# Substitutions in an antibody Fv directed at a PilZ domain

The site on this target, a PilZ domain-containing protein from Geobacteraceae, posed a mixed chemical problem. Leucine, isoleucine and methionine side chains, which are poorly solvated by water, lay among a histidine, a glutamine, aspartates and the polar backbone of strands and loops. A binder had to cover the nonpolar surface while compensating any polar groups that it cut off from solvent.

Target sequence: MYKEKRNFARLALHAKANIHVDDEMVEAEVENLSMKGVFVTSARKMEIEDKVSVTIYHTLTPQILCDLKAKVVRVTDRGMGLQFEKTLLD

Starting Fv: VH: EVQLLESGGGLVQPGGSLRLSCAASGFIDIFHPMSWVRQAPGKGLEWVSTIYAVFGKTYDAESVKGRFTISRDNSKNTLYLQMNSLRAEDTAVYYCAKGKPSGKSILASRTFDPWGQGTLVTVSS VL: QSALTQPRSVSGSPGQSVTISCTGTRSDIGGSNYVSWYQQHPGKAPKVIIYDVSNRPSGVPDRFSGSKSGNTASLTISGLQAEDEADYYCSARAGSVILFGGGTKVTVL

Structure prediction before any mutation:
Amino acid sequence: MYKEKRNFARLALHAKANIHVDDEMVEAEVENLSMKGVFVTSARKMEIEDKVSVTIYHTLTPQILCDLKAKVVRVTDRGMGLQFEKTLLD
Amino acid sequence: EVQLLESGGGLVQPGGSLRLSCAASGFIDIFHPMSWVRQAPGKGLEWVSTIYAVFGKTYDAESVKGRFTISRDNSKNTLYLQMNSLRAEDTAVYYCAKGKPSGKSILASRTFDPWGQGTLVTVSS
Amino acid sequence: QSALTQPRSVSGSPGQSVTISCTGTRSDIGGSNYVSWYQQHPGKAPKVIIYDVSNRPSGVPDRFSGSKSGNTASLTISGLQAEDEADYYCSARAGSVILFGGGTKVTVL
């Protein structure tokens, strides 16, 4: 895919994610994940520029895959694009 | 329980090339980082390179950047280190190691467990 | 690459306690909880004995403990035993690289 030629591959996942904003938690499903961000599908959406915490779970074990601060940068009918404040490896 | 076994070490002349392999017993998924760490005779441990297979992202020590390439064949559960332009100071036992989950997450791994037994690379004329 | 500073050697008699220091920067040690300690016997591969500053993997005796204060991490071996004679390395992350200390030889007298 074109993203694979740009320094940051996106991995298609069907992993669970929890998105925390203030006192609320939104359950979502990861559609794709890269070093710099994630797109999640969710019935509930936040607003562009909202700052959130994202926890993504491993699909096969009870372990957390990653847990990062992010900002909402895209909202669609299906879900949200989130940009990590630091890359997954930072 | 995962066990790691390195192979491919040997005697090579300066400027030469060598490819190390690390076979894993048991499955290691693409989310766990894998690394090479070396130890020159009588010296301490030196990190060489790490691969995060999930994103095809690699990090190399400055001393080997541009000369060594870490790679992984996930279908064969095997880690590789291609070493080019070898120098005398590359003489060492080379260990492969698996990342152990650290802190809250697998991708935050900063700890090596397990390690292989090591394979000796000697660069000498 | 930034070095983590360890003493070259420490020694103790059986039953005593020894402590090995590992000093780095704020970014490497002080502000991080990703410090590990490895034990290496002669001719053997390293083995992790402490990770995340103070956690022991299963199978590591409870006489091994880790701690951190400021920019210095510490490994303490209480109730020193002959089999504890080995080299010990601390490890931390600095950005995209992995750091090791220079190693400390523990001698049991």

All structures and binding outcomes described here were computed by a predictive model, and none was measured. Antibody residues are marked HC (heavy chain) or LC (light chain), and unmarked residues belong to the target. Numbering runs sequentially along each chain and follows no antibody scheme.

In the starting model, CDR-H1 met Leu11, Leu13, His58 and Leu65, while CDR-H2 covered Leu33 to Met35, Leu88 and Leu89. CDR-H3 ran alongside the segment from Gln63 to Asp67, and CDR-L3 reached Leu89 and Asp90. Each step tested one substitution against the parent sequence, meaning the best design up to that point.

## Step 1: HC A108Q

HC Ala108, in CDR-H3, had no consistent contact with the target. When it was replaced by glutamine, computed binding went up. HC Gln108 lay against Cys66 and formed a hydrogen bond to the backbone of Asp67. The longer side chain probably spanned a gap that a methyl group could not, bringing an amide to a polar group on the target's strand. The substitution entered the parent sequence.

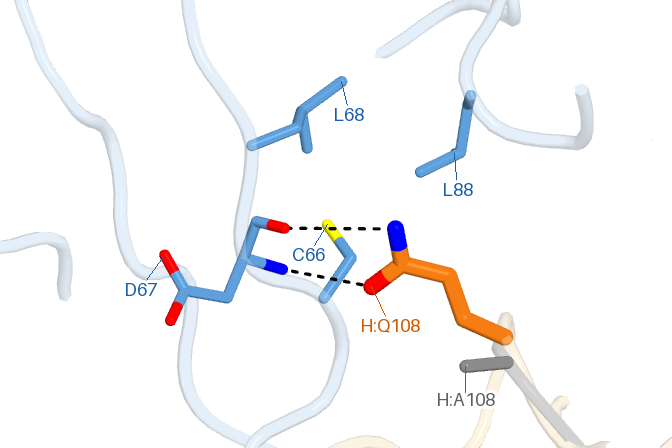
HC A108Q is shown near target Cys66, Asp67, Leu68 and Leu88, with the old side chain in gray, the new one in orange and target residues in blue. These views use one predicted model apiece and draw its polar contacts as dashes; a bond that most other predictions lack is treated as absent in the text.

## Step 2: HC Y59W

In CDR-H2, HC Tyr59 rested against Leu89. Exchanging it for tryptophan was predicted to impair binding severely, and the parent sequence was retained. The variant could not be placed on the target with confidence, so its contacts were unknown. Tryptophan preserved aromatic character, but its larger ring system may not have fitted the space beside Leu89.

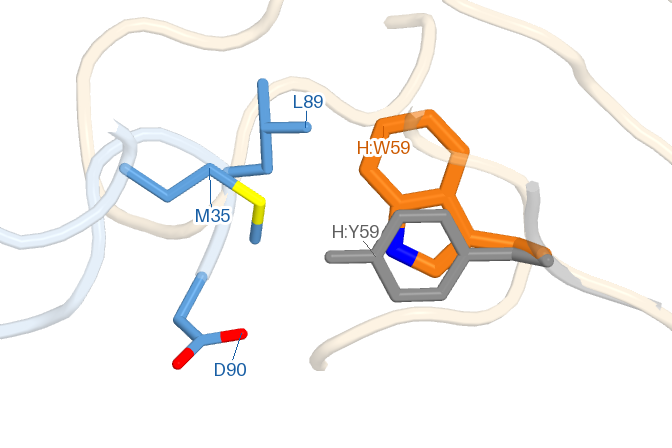
The HC Y59W variant is overlaid on the earlier design's pose, near target Met35, Leu89 and Asp90.

## Step 3: HC L107G

HC Leu107, in CDR-H3, made a main-chain hydrogen bond with Leu65 and nonpolar contacts with Leu65 and Leu88. Glycine at this position was disfavored by the calculation and was not kept.

The binder shifted on the target, and HC Gly107 paired with the backbone of Leu88 instead. HC Lys104 gained a backbone hydrogen bond with Asp67, but HC Phe31 and HC Ile106 both lost His58, and HC Lys57 lost Met35. The leucine side chain had probably helped to hold the loop in register by nesting against the target's leucines.

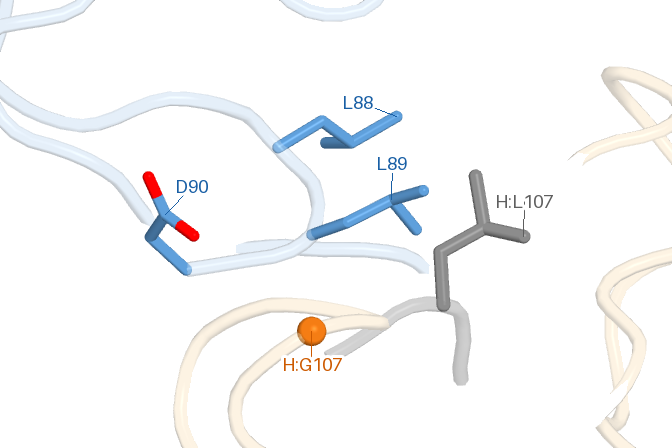
HC L107G is shown with the old binder overlaid on the new pose, near target Leu88, Leu89 and Asp90.

## Step 4: HC S105A

HC Ser105, also in CDR-H3, touched Ile64 and Cys66. Its replacement with alanine was predicted to be harmless but brought no clear gain, so serine stayed. HC Ala105 kept the contact with Cys66 and gave up that with Ile64. The serine hydroxyl therefore appeared to contribute little.

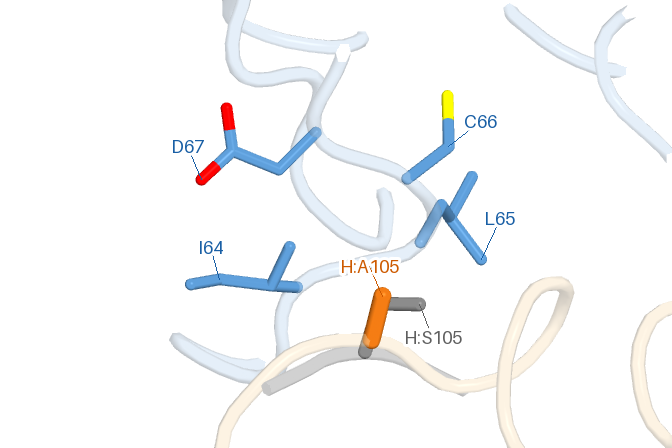
HC S105A is shown beside target Ile64, Leu65, Cys66 and Asp67.

## Step 5: HC F31R

In the parent sequence, the ring of HC Phe31 in CDR-H1 sat against Leu13, His58 and Leu65. An arginine variant came out behind in the prediction and was discarded.

HC Arg31 contacted Leu11, His58 and Leu65, and formed hydrogen bonds to Thr59 and the backbone of Leu11. The pose moved, bringing HC Asp29 against His58, HC Ile30 against Leu11 and HC Val54 against Phe8. Meanwhile HC Phe55 parted from Leu88, HC Lys57 from Met35 and HC Gln108 from Cys66. A flexible, charged side chain probably suited this leucine-rich patch less well than a flat nonpolar ring, and the new hydrogen bonds did not make up the difference.

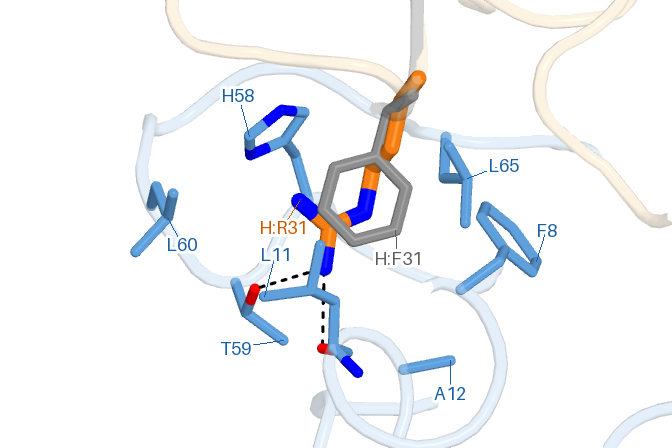
HC F31R is shown among target Phe8, Leu11, His58, Thr59 and Leu65.

## Step 6: HC L107Q

HC Leu107, which contacted Leu65 and Leu88 and paired with the Leu65 backbone, was next changed to glutamine. Computed binding went down, and leucine was retained. No reliable binding geometry emerged for the variant. Since glutamine offered roughly the bulk that glycine had lacked, the two results together suggested that the position needed nonpolar character as well as size.

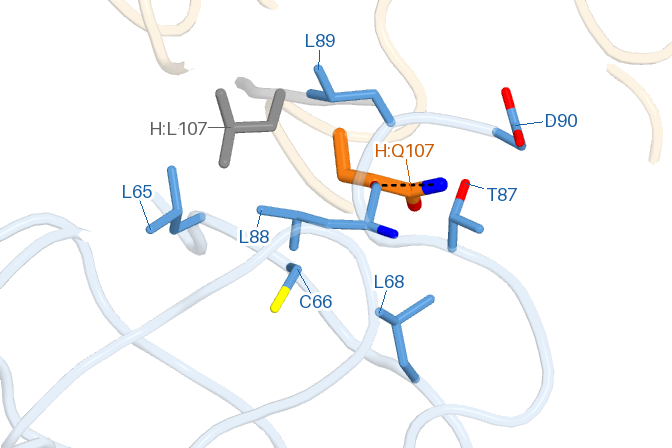
HC L107Q is shown near target Leu65, Cys66, Leu68, Leu88 and Leu89.

## Step 7: HC K57H

HC Lys57, in CDR-H2, lay across Met35 and Leu89. With histidine in its place, computed binding was essentially unchanged, and the substitution was not adopted. HC His57 touched the same target residues. Elsewhere, HC Leu107 gained contact with Leu89, while HC Phe31 lost Leu13 and HC Gln108 lost Cys66. Lysine seemed to be supplying contact surface that a ring could also provide, with little role for its charge.

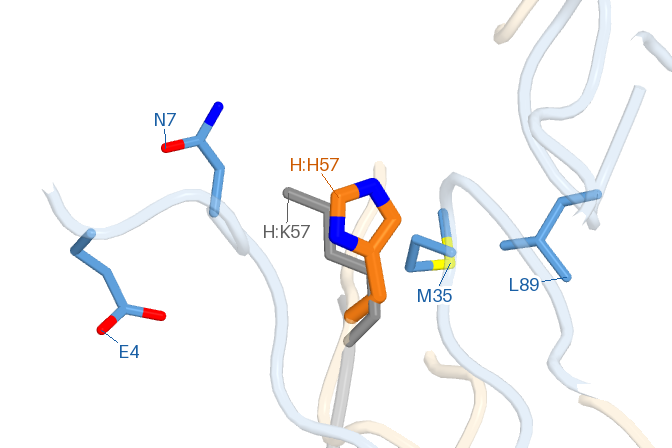
HC K57H is shown near target Glu4, Asn7, Met35 and Leu89.

## Step 8: HC K57T

The same HC Lys57, with its contacts to Met35 and Leu89, was then replaced by threonine. This variant came out about level with the parent sequence in the prediction, and lysine again remained. The shorter HC Thr57 reached Met35 but not Leu89. That loss may have mattered little because HC Tyr52 and HC Tyr59 also covered Leu89.

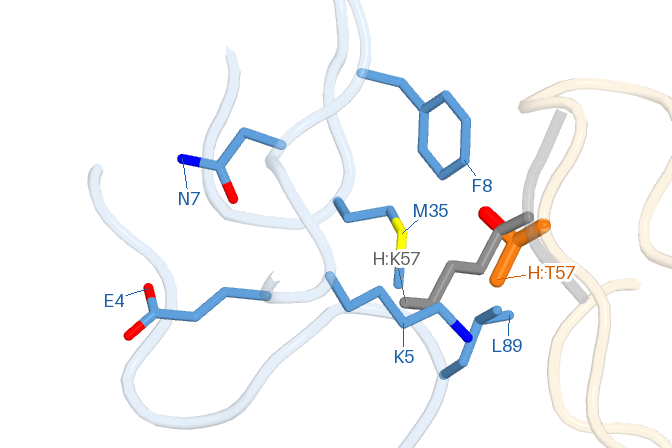
HC K57T is shown near target Glu4, Asn7, Phe8, Met35 and Leu89.

## Step 9: LC G95S

LC Gly95, in CDR-L3, only grazed Leu89 and Asp90. Serine was predicted to neither improve nor impair binding appreciably, and was not carried forward. LC Ser95 made no lasting contact with the target, consistent with a peripheral position where a small side chain had little to engage.

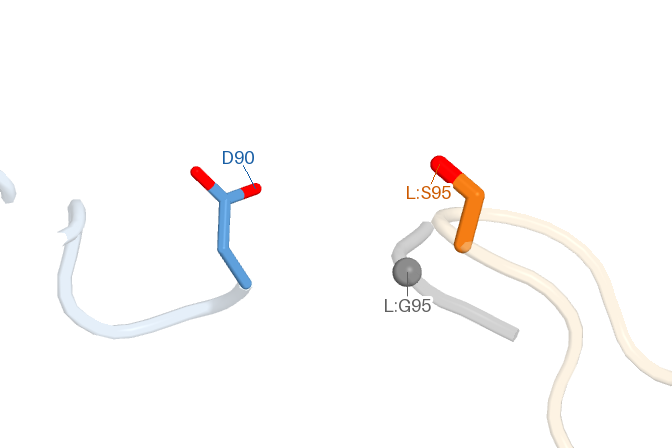
LC G95S is shown near target Asp90.

## Step 10: HC L107D

Aspartate was substituted for HC Leu107, the residue that met the side chains of Leu65 and Leu88 and the main chain of Leu65. The calculation strongly disfavored the change, leaving the parent sequence in place. The model of the complex was too uncertain to assign contacts. Burying a carboxylate against leucines would carry a large desolvation cost, which could explain why aspartate fared even worse than glycine or neutral glutamine.

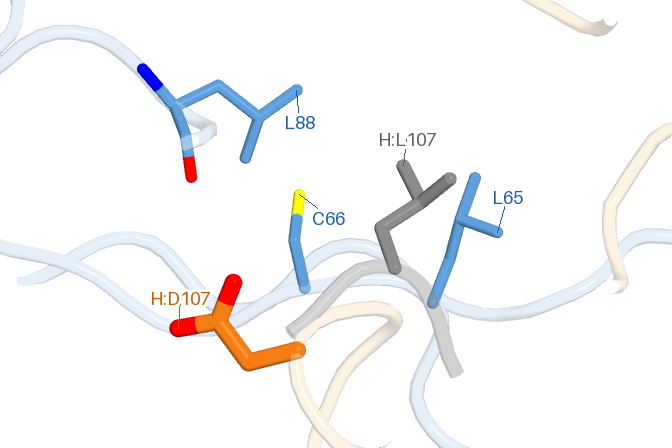
The HC L107D variant is superimposed on the earlier design's pose, near target Leu65, Cys66 and Leu88.

## Step 11: HC D29N

HC Asp29, in CDR-H1, formed a hydrogen bond with His58. Conversion to asparagine was predicted to be very harmful, and aspartate was kept. The prediction did not settle on a dependable pose. Because the two side chains are nearly identical in size, the result pointed to the carboxylate, which may have been a better acceptor for the histidine than a neutral amide. An effect on the shape of the loop could not be excluded.

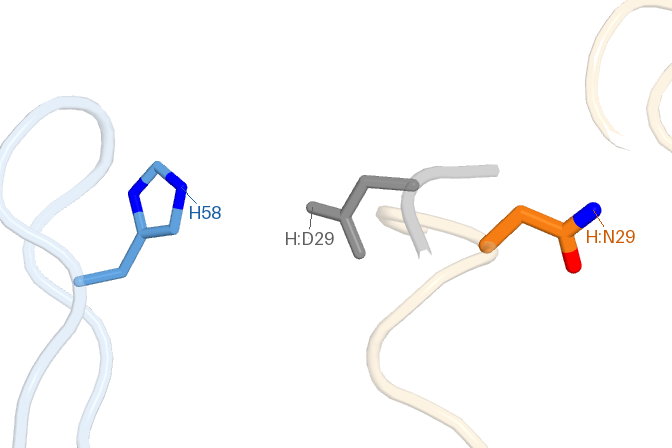
HC D29N is shown beside target His58.

## Step 12: HC Y52G

HC Tyr52, in CDR-H2, leaned on Leu89. On substitution with glycine, computed binding went down sharply, and the variant was dropped. Its position on the target was left unresolved. Removing the ring probably uncovered part of Leu89, and the added backbone freedom may also have loosened CDR-H2.

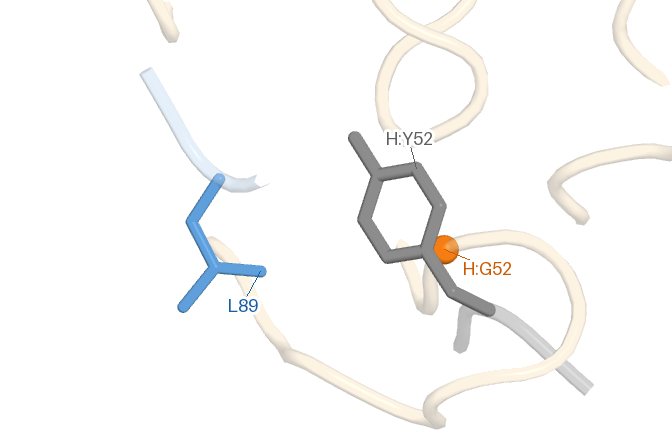
HC Y52G is shown beside target Leu89.

## Step 13: HC S105G

HC Ser105, which touched Ile64 and Cys66, was replaced with glycine. This was predicted to improve binding, and the variant became the parent sequence.

HC Gly105 itself only brushed Ile64, Leu65 and Cys66, but the adjacent HC Lys104 gained a backbone hydrogen bond with Asp67. Alanine had made no difference here, so loss of the hydroxyl alone was an unlikely explanation. More plausibly, the absence of a side chain let the loop adopt a conformation better suited to pairing with the target's strand.

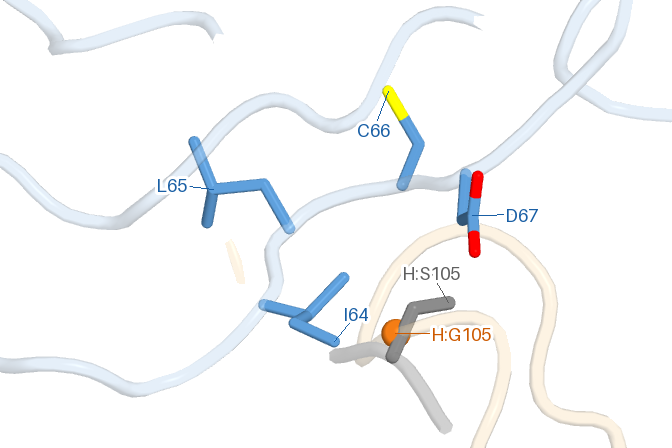
HC S105G is shown beside target Ile64, Leu65, Cys66 and Asp67.

## Step 14: LC R93K

LC Arg93, in CDR-L3, had bonded to the backbone of Leu89 and Asp90 in the starting model, but in the current parent sequence it had only marginal contact with Asp90. Lysine was favored by the calculation and was carried forward.

LC Lys93 formed a hydrogen bond to the Asp90 backbone, and HC Lys104 regained a salt bridge with Asp67 that had been present at the start. With the positive charge conserved, the compact ammonium group may simply have approached Asp90 more readily than the broad guanidinium group.

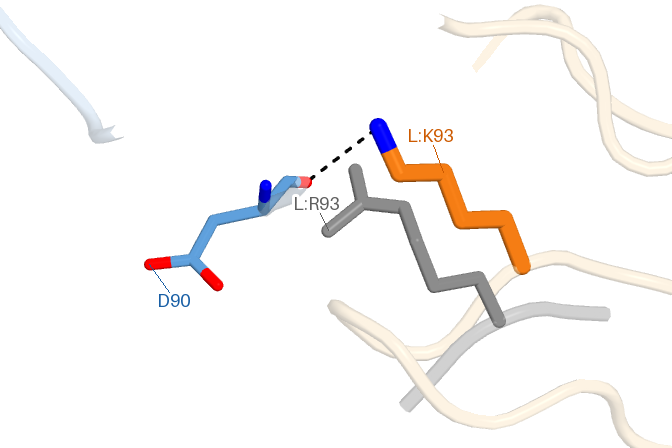
LC R93K is shown beside target Asp90.

## Step 15: HC H32Y

HC His32, in CDR-H1, did not consistently touch the target. A tyrosine variant came out ahead in the prediction and became the parent sequence. HC Tyr32 made only glancing contact with Gln63, which hardly explained the gain. HC Ile106 picked up contact with His58, however, so the larger ring may have acted indirectly by supporting CDR-H3.

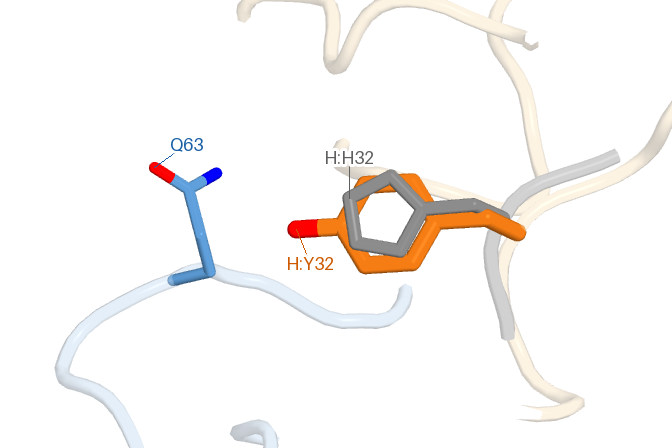
HC H32Y is shown near target Gln63.

## Step 16: HC I106Y

HC Ile106, in CDR-H3, fitted against His58, Gln63 and Leu65, and its main chain paired with Ile64 and Leu65. Tyrosine was predicted to impair binding greatly, so isoleucine was retained. HC Tyr106 nevertheless preserved all of these interactions and added a hydrogen bond to Gln63. The contacts thus did not account for the result, although the large ring may have introduced strain where a compact, branched side chain had fitted.

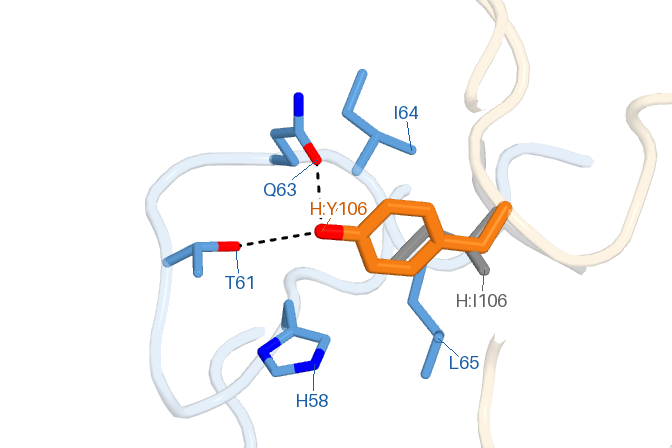
HC I106Y is shown among target His58, Thr61, Gln63, Ile64 and Leu65.

## The resulting design

The best design overall carried HC H32Y, HC S105G, HC A108Q and LC R93K. Its predicted binding was far better than that of the starting Fv, and its interface was modelled with confidence.

Final Fv: VH: EVQLLESGGGLVQPGGSLRLSCAASGFIDIFYPMSWVRQAPGKGLEWVSTIYAVFGKTYDAESVKGRFTISRDNSKNTLYLQMNSLRAEDTAVYYCAKGKPSGKGILQSRTFDPWGQGTLVTVSS VL: QSALTQPRSVSGSPGQSVTISCTGTRSDIGGSNYVSWYQQHPGKAPKVIIYDVSNRPSGVPDRFSGSKSGNTASLTISGLQAEDEADYYCSAKAGSVILFGGGTKVTVL

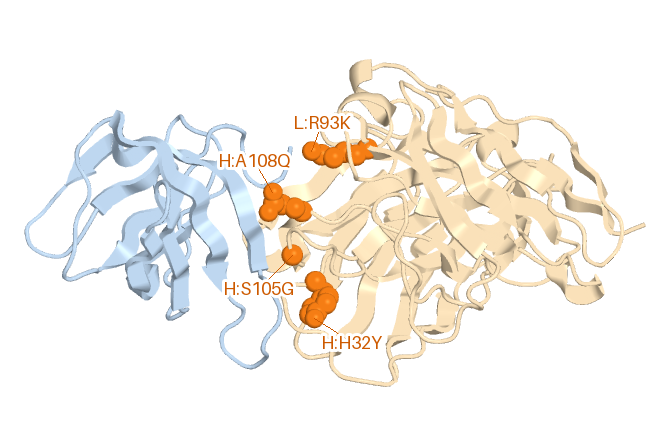
The whole final complex is shown with the target in pale blue, the binder in pale orange and side chains that differ from the start as orange spheres.

## What the predictions favored at this site

The predictions favored a CDR-H3 that paired its backbone with the target, through HC Ile106 and HC Leu107 at Ile64 and Leu65, and through HC Lys104 at Asp67. Within that loop they preferred glycine at HC 105, isoleucine over tyrosine at HC 106, and a nonpolar side chain at HC 107 to meet Leu65 and Leu88. Glutamine at HC 108 extended the interface to Cys66, Leu68 and the Asp67 backbone.

Aromatic rings covered the surrounding nonpolar surface. HC Phe31 lay on Leu11, Leu13, His58 and Leu65, HC Tyr52 and HC Tyr59 on Leu89, and the untested HC Phe55 on Leu33 to Met35. At the polar positions, the calculation favored aspartate at HC 29 for His58 and lysine at LC 93 for the Asp90 backbone. Tyrosine was preferred at HC 32, possibly for an indirect reason, while HC 57 and LC 95 tolerated the alternatives tried.

The predictions argued against putting polar or charged groups into the leucine-rich patches at HC 31 and HC 107, stripping the side chain from HC 52 or HC 107, enlarging HC 59 or HC 106, and neutralizing HC Asp29. Added hydrogen bonds accompanied computed gains at HC 108 and LC 93, where the old residue had done little, but did not compensate for replacing an established nonpolar side chain at HC 31 or HC 106.